Side-chain changes in a nanobody directed at a staphylococcal carboxymuconolactone decarboxylase family protein

The starting design is a 116-residue nanobody modelled against a largely helical surface of its target, a carboxymuconolactone decarboxylase family protein from Staphylococcus. All structures and outcomes here are computed predictions, untested by experiment.

Target sequence: MTLIKLSELGETPYQQLLGHNEQLLQSWTTLAQTIEQNLHLQPKVVEEIRRMLAHQSGCSYCKSKGKPEGSKAQFNPKELTAIGFTEVYMTMGTNIPDYLFQELYKVMTDEEIIMLIAYIQFTECQQKFGALVQLEATD

Starting nanobody: QLQLVESGGGLVQAGGSLRLSCTASGSSNPVGWFRQGPGKEREFVAYIAGRGDLIYYADSVKGRFTISRDNAKNTLYLQMNSLKSEDTAVYYCAAPNPARPGSPVWGKGTRVTVSS

Predicted starting complex, target first:
Amino acid sequence: MTLIKLSELGETPYQQLLGHNEQLLQSWTTLAQTIEQNLHLQPKVVEEIRRMLAHQSGCSYCKSKGKPEGSKAQFNPKELTAIGFTEVYMTMGTNIPDYLFQELYKVMTDEEIIMLIAYIQFTECQQKFGALVQLEATD
Amino acid sequence: QLQLVESGGGLVQAGGSLRLSCTASGSSNPVGWFRQGPGKEREFVAYIAGRGDLIYYADSVKGRFTISRDNAKNTLYLQMNSLKSEDTAVYYCAAPNPARPGSPVWGKGTRVTVSS
């Protein structure tokens, strides 16, 4: 049961939560779009990472958007490295071994690595926000 | 609930081999091995992630240890060859902690002792 009433601004329940302040909704949405547009990863990988993070979060709404695929067959080595970095982050937090960045640099540029990290962090932030207010799944 | 059980440790002569196993109950899969030697801090040994495509070893074990996974059994393995006395340690597997993201779930450990 969502702990705060949703506003009338926004198309999704998450946006309606943010829509209690129109400037917040706009700035948050713009940042989300900037991150996703500059990831240089296929949408399938972006969504896989989102689902992985969601299923470790306490956000029921975020989890309702689908489960991770789990299979490696549809991902190339760069994509599997991004997924793997996320898995190590989910396990170790900020105590990530230096060698992991060496693996990232085999397949990614500085910009791609920074955008991946930004995406993981922003996604986790969003999911924690939803968890705090117990945002519920909807149809 | 997630529980991790390591096994396969024991006493072995230098140059010998052991195979460690880590079986997880629940939905999370273990992704790494760590070890803690006498009077030392827990240190990284090996990871397997990226659905098996991201494998990394600490320099001290590279070429001697092999990490692998059996998804059907939800089991992580560490094949340890050419063992040295400095490999003596308690070995732990690690998995994501749903209750505290960024703080791993650890098993109870399995002891490996390498004699000269």

Residues are numbered sequentially along each chain, not by an antibody scheme. Binder Phe34, Phe44, Tyr47 and Pro104 cover a mostly nonpolar patch formed by target Val88, Thr91, Met92, Pro97 and Tyr99. Binder Arg51 forms salt bridges with target Glu48 and Glu87, while binder Pro101 rests on target Gln56. Each variant is made from and compared with the working design, the best so far.

The first variant combines R51G and P101H and leaves predicted affinity about the same. Gly51 gives up the salt bridges, while His101 adds packing on target Met90 and a hydrogen bond to target Glu124. The effects may offset each other, and neither change is kept.

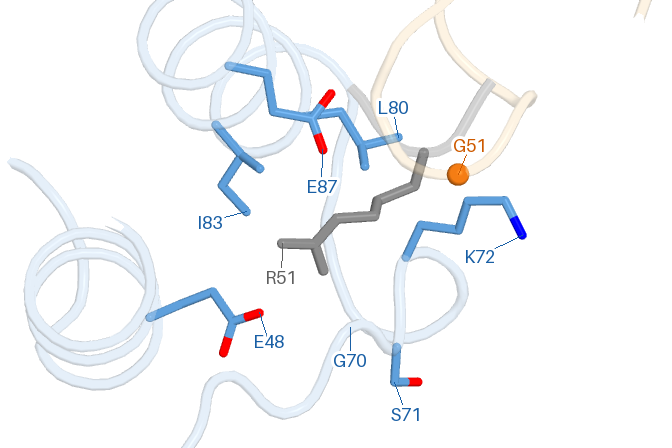
R51G, with the old side chain in gray, the new residue in orange and target residues, including Glu48, Lys72 and Glu87, in blue. In every panel, a dashed line is a polar contact in that particular model; the text goes by what most predictions agree on, which may be fewer bonds.

P96K gives a predicted gain. The proline touches target Thr91, whereas lysine lies against both Thr91 and Met90, so longer reach or a less constrained backbone may help. Lys96 enters the working design.

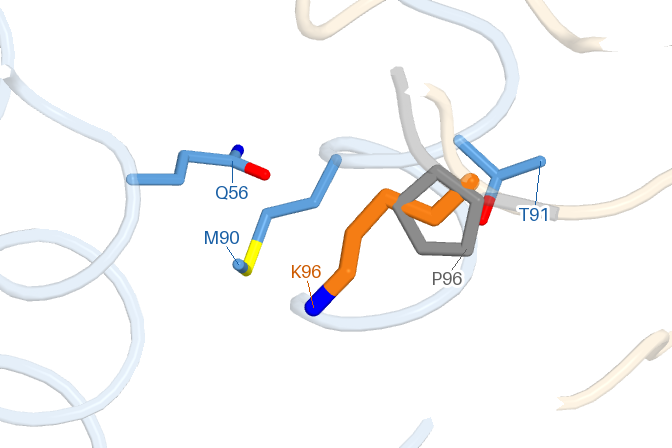
P96K beside target Gln56, Met90 and Thr91.

With Y47R and A95V, computed binding goes down sharply. Binder Tyr47 had packed against target Val88 and Met92, and binder Ala95 had only grazed target Thr91. The variant cannot be placed reliably. A charge on the nonpolar patch is a plausible cause, but this pair does not separate the two changes.

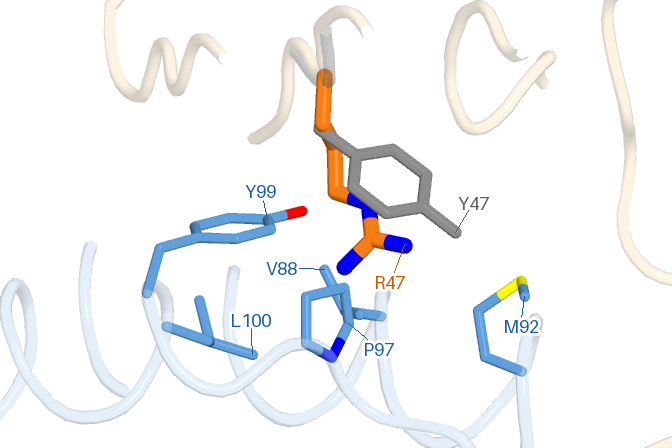
Y47R laid onto the earlier pose, near target Val88, Met92 and Tyr99.

R100P underperforms badly in silico. Binder Arg100 has no stable contact with the target and the variant has no dependable pose, so contacts do not explain the result. Proline may restrict this version of the loop unfavorably.

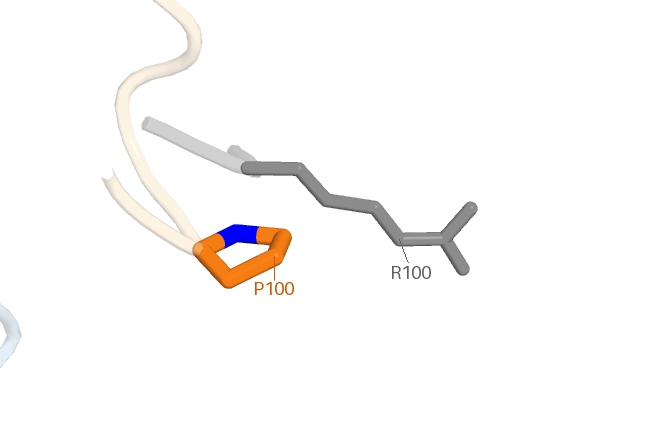
R100P, with no target residue close enough to draw.

R51S together with S103N comes out level in the prediction. Ser51 loses the arginine's salt bridges and its hydrogen bonds to the backbone of target Gly70 and Ser71, while binder position 103 still only brushes target Thr91. New salt bridges, from binder Asp53 to target Lys72 and binder Lys96 to target Glu87, may compensate. The working design stands.

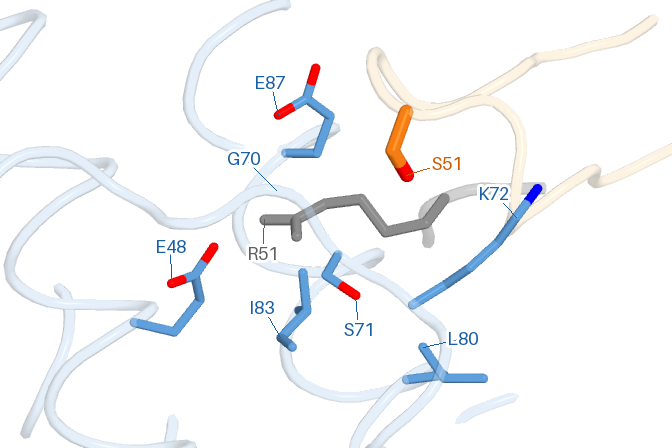
R51S among target Glu48, Gly70, Ser71, Lys72 and Glu87.

Y47K brings a large predicted loss. The ring that covered target Val88 and Met92 is gone, and no reliable binding mode emerges. This single change suggests, in line with the arginine variant, that a flexible cation is a poor substitute for an aromatic ring on this hydrophobic surface.

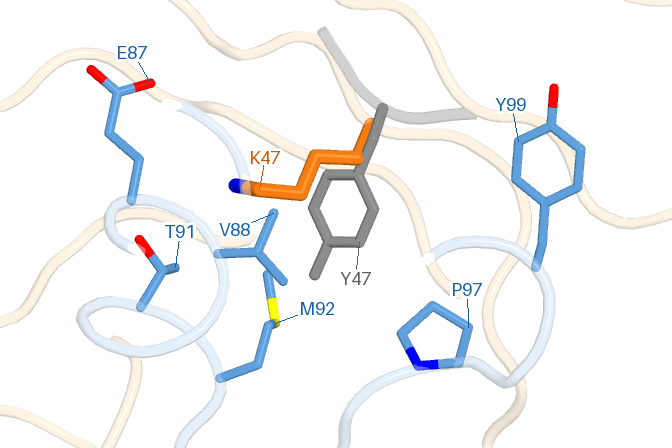
Y47K facing target Val88, Thr91, Met92 and Pro97.

When G50R is paired with G102N, predicted affinity falls. Arg50 retains the backbone hydrogen bond to target Glu87. Asn102 touches target Tyr89 and Gly93 but lacks the glycine's backbone bond to target Met90, and binder residues 51, 53 and 54 also shed contacts. Either change could be responsible.

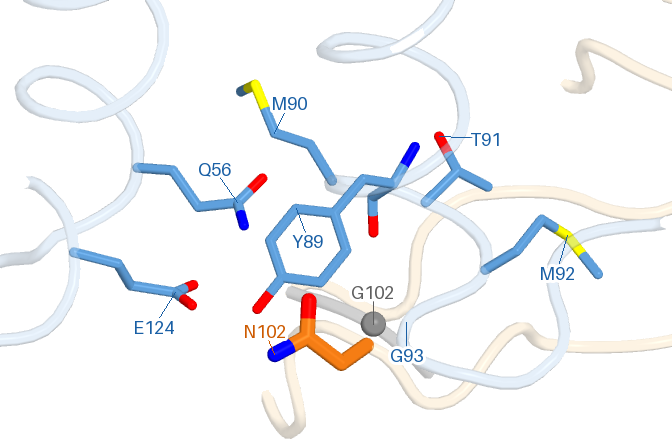
G102N near target Tyr89, Met90 and Gly93.

G50N makes little difference to computed binding and is not retained. The bond to target Glu87 survives, as suits an interaction made through the backbone. Contacts lost elsewhere, including that of binder Leu54 with target Thr81, carry no evident cost.

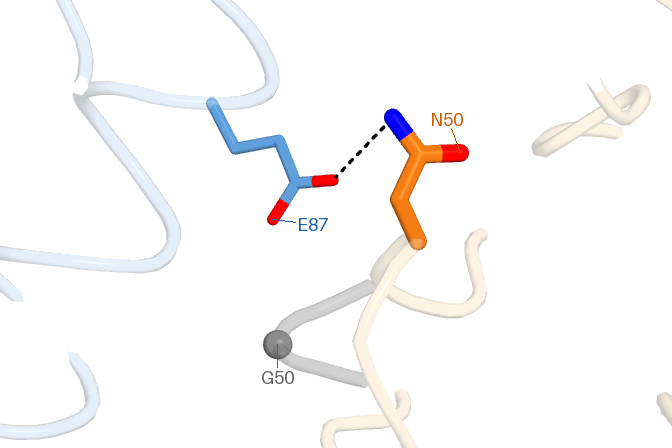
G50N beside target Glu87, with the old binder laid onto the new pose.

The P104I variant comes out far behind in the prediction. Binder Pro104 had nestled against target Thr91 and Met92, and with isoleucine the complex is no longer modelled with confidence. Both residues are nonpolar, so the proline's compact shape or backbone restraint probably matters.

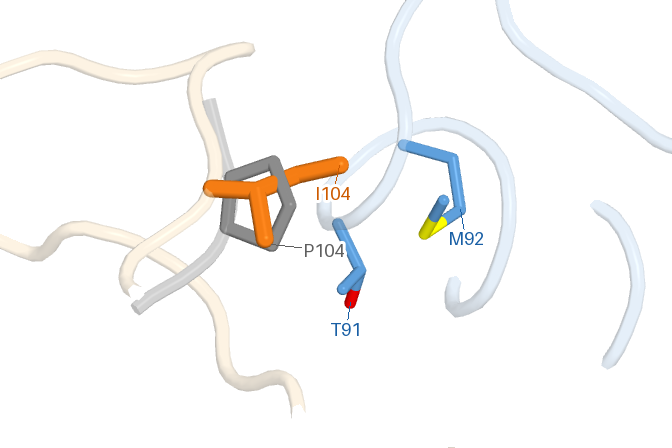
P104I next to target Thr91 and Met92.

Combining Y56M and G102R yields neither a predicted gain nor a loss. Met56 preserves the tyrosine's packing on target Leu100 and Glu103. Arg102 keeps the backbone bond to target Met90 and adds a hydrogen bond to target Gln56 and a salt bridge to target Glu124. The added contacts bring no net advantage, and the pair is set aside.

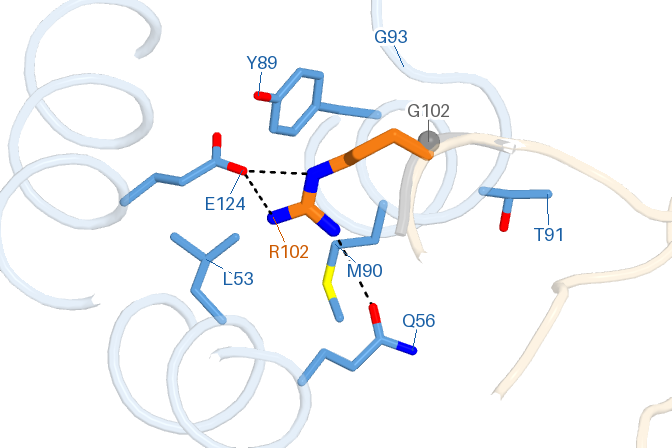
G102R with target Gln56, Tyr89, Met90 and Glu124.

After K96N, predicted affinity holds steady. Asparagine trades packing on target Met90 and Thr91 for a hydrogen bond to target Gln56, apparently an even exchange. The working design keeps Lys96.

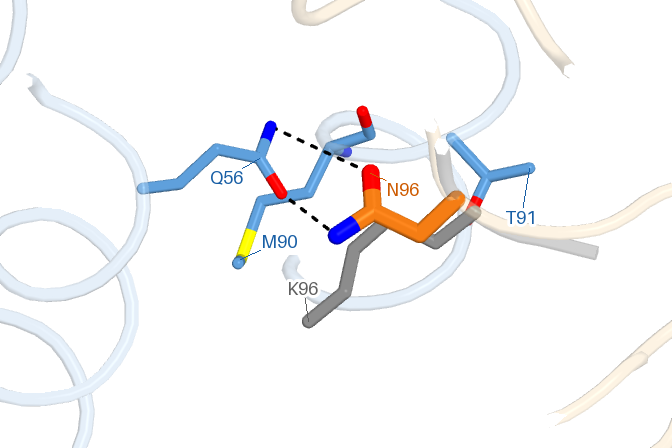
K96N near target Gln56, Met90 and Thr91.

P101G sends computed binding steeply down. The proline's contact with target Gln56 has no clear replacement, since the variant's pose is uncertain. Glycine removes packing surface and loosens the loop, either of which could account for the drop.

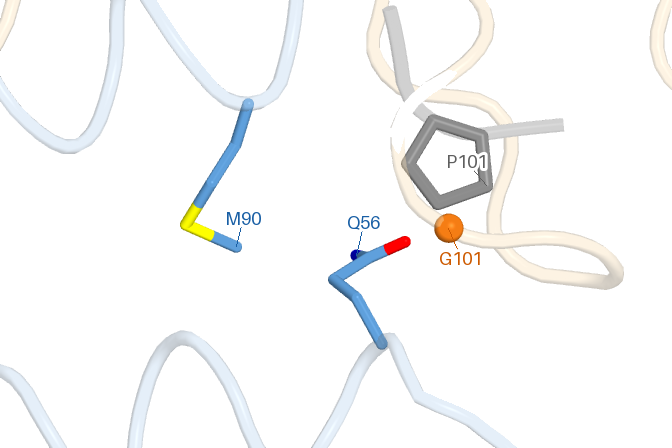
P101G beside target Gln56 and Met90.

K96Q performs on a par with the working design in silico and is not adopted. Glutamine lies against target Met90 and Thr91 just as lysine does. With both neutral amides matching lysine, the earlier gain seems to owe more to replacing proline than to adding charge.

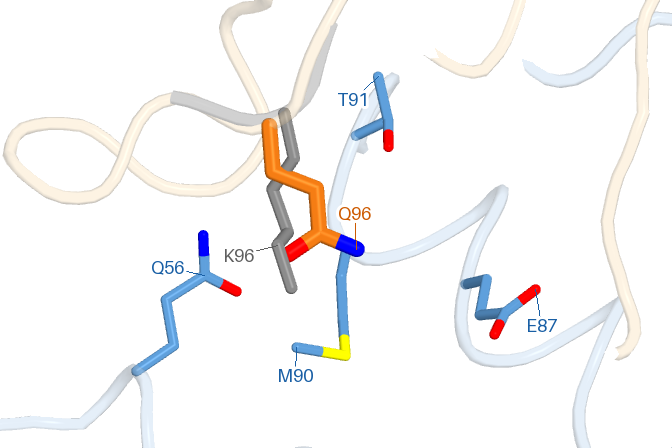
K96Q with target Gln56, Glu87, Met90 and Thr91.

With V31Y, predicted affinity falls a long way. Binder Val31 makes only glancing contact with target Thr91, and the variant has no trustworthy placement. The larger ring may crowd the interface or the binder's own loops, though the contacts cannot establish this.

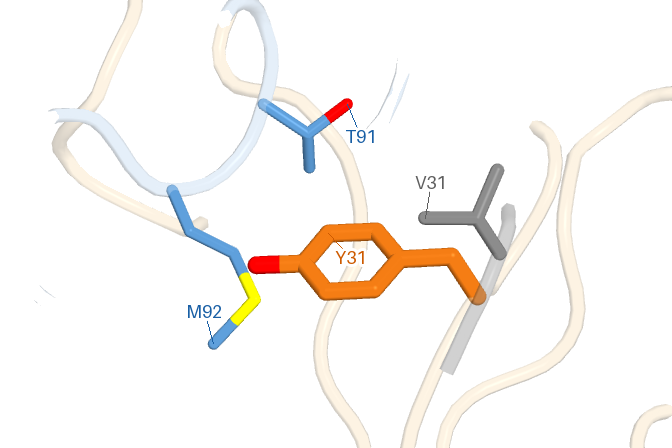
V31Y near target Thr91 and Met92.

G52F and P101W together produce a large predicted gain. Where glycine made no lasting contact, Phe52 settles against target Gly70, Ser71, Lys72, Phe75, Leu80 and Ile83. Trp101 keeps the contact with target Gln56 and extends across target Tyr89, Met90, Glu124 and Lys128. The newly buried surface probably outweighs the lost bond from binder Gly50 to target Glu87, although neither ring can be credited alone. Both join the working design.

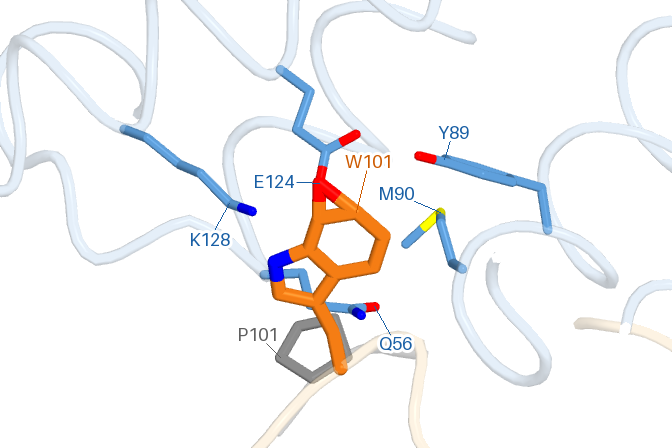
P101W among target Gln56, Tyr89, Met90, Glu124 and Lys128.

Y56E underperforms by a wide margin in silico. Tyrosine had spanned target Tyr99, Leu100 and Glu103, whereas glutamate touches only Glu103 and puts like charges together. Binder Tyr47 also loses its contact with target Met92. Since methionine was tolerated here in an earlier pair, repulsion and lost nonpolar packing are likelier causes than a strict need for a ring.

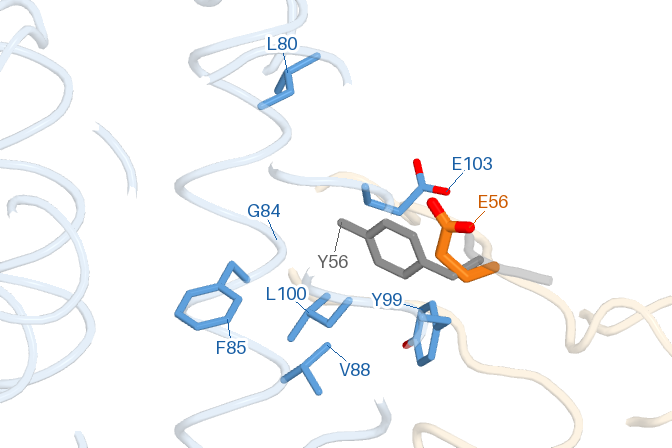
Y56E facing target Tyr99, Leu100 and Glu103.

R100P, now made on the design carrying Phe52 and Trp101, comes out ahead in the prediction. Unlike the arginine, Pro100 rests on target Ser57 and Gly58, and binder Trp101 also reaches Gly58, although binder Gly102 loses its backbone bond to target Met90. The same change caused a large predicted loss earlier, so the aromatic residues may have positioned the loop where proline fits. It is carried forward.

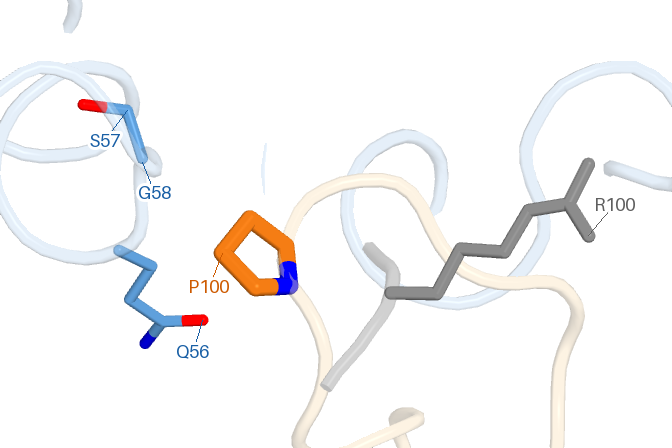
R100P near target Gln56, Ser57 and Gly58, with the old binder laid onto the new pose.

The best design overall carries G52F, P96K, R100P and P101W. It comes out far ahead of the start in the prediction, with a confidently modelled interface.

Final nanobody: QLQLVESGGGLVQAGGSLRLSCTASGSSNPVGWFRQGPGKEREFVAYIAGRFDLIYYADSVKGRFTISRDNAKNTLYLQMNSLKSEDTAVYYCAAKNPAPWGSPVWGKGTRVTVSS

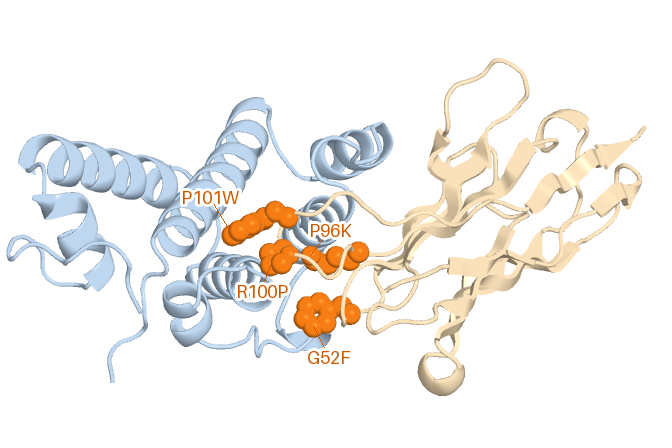
The final complex, with the target pale blue, the binder pale orange and side chains that differ from the start as orange spheres.

Against this target, the predictions favor broad nonpolar and aromatic coverage. Binder Tyr47 and Pro104 hold the patch around target Met92, and binder position 56 suits an uncharged side chain that can pack along target Leu100 and Glu103. Large rings at binder positions 52 and 101, assessed only together, extend the interface toward target Phe75 and Leu80 on one side and Glu124 and Lys128 on the other. In the binder, lysine, glutamine and asparagine serve about equally at position 96, while proline at 100 is favored only with those rings present. The salt bridges of binder Arg51 appear replaceable when other contacts form. The binder changes that the predictions disfavor are a positive charge at 47, a negative charge at 56, tyrosine at 31, glycine at 101, isoleucine at 104, and G50R combined with G102N.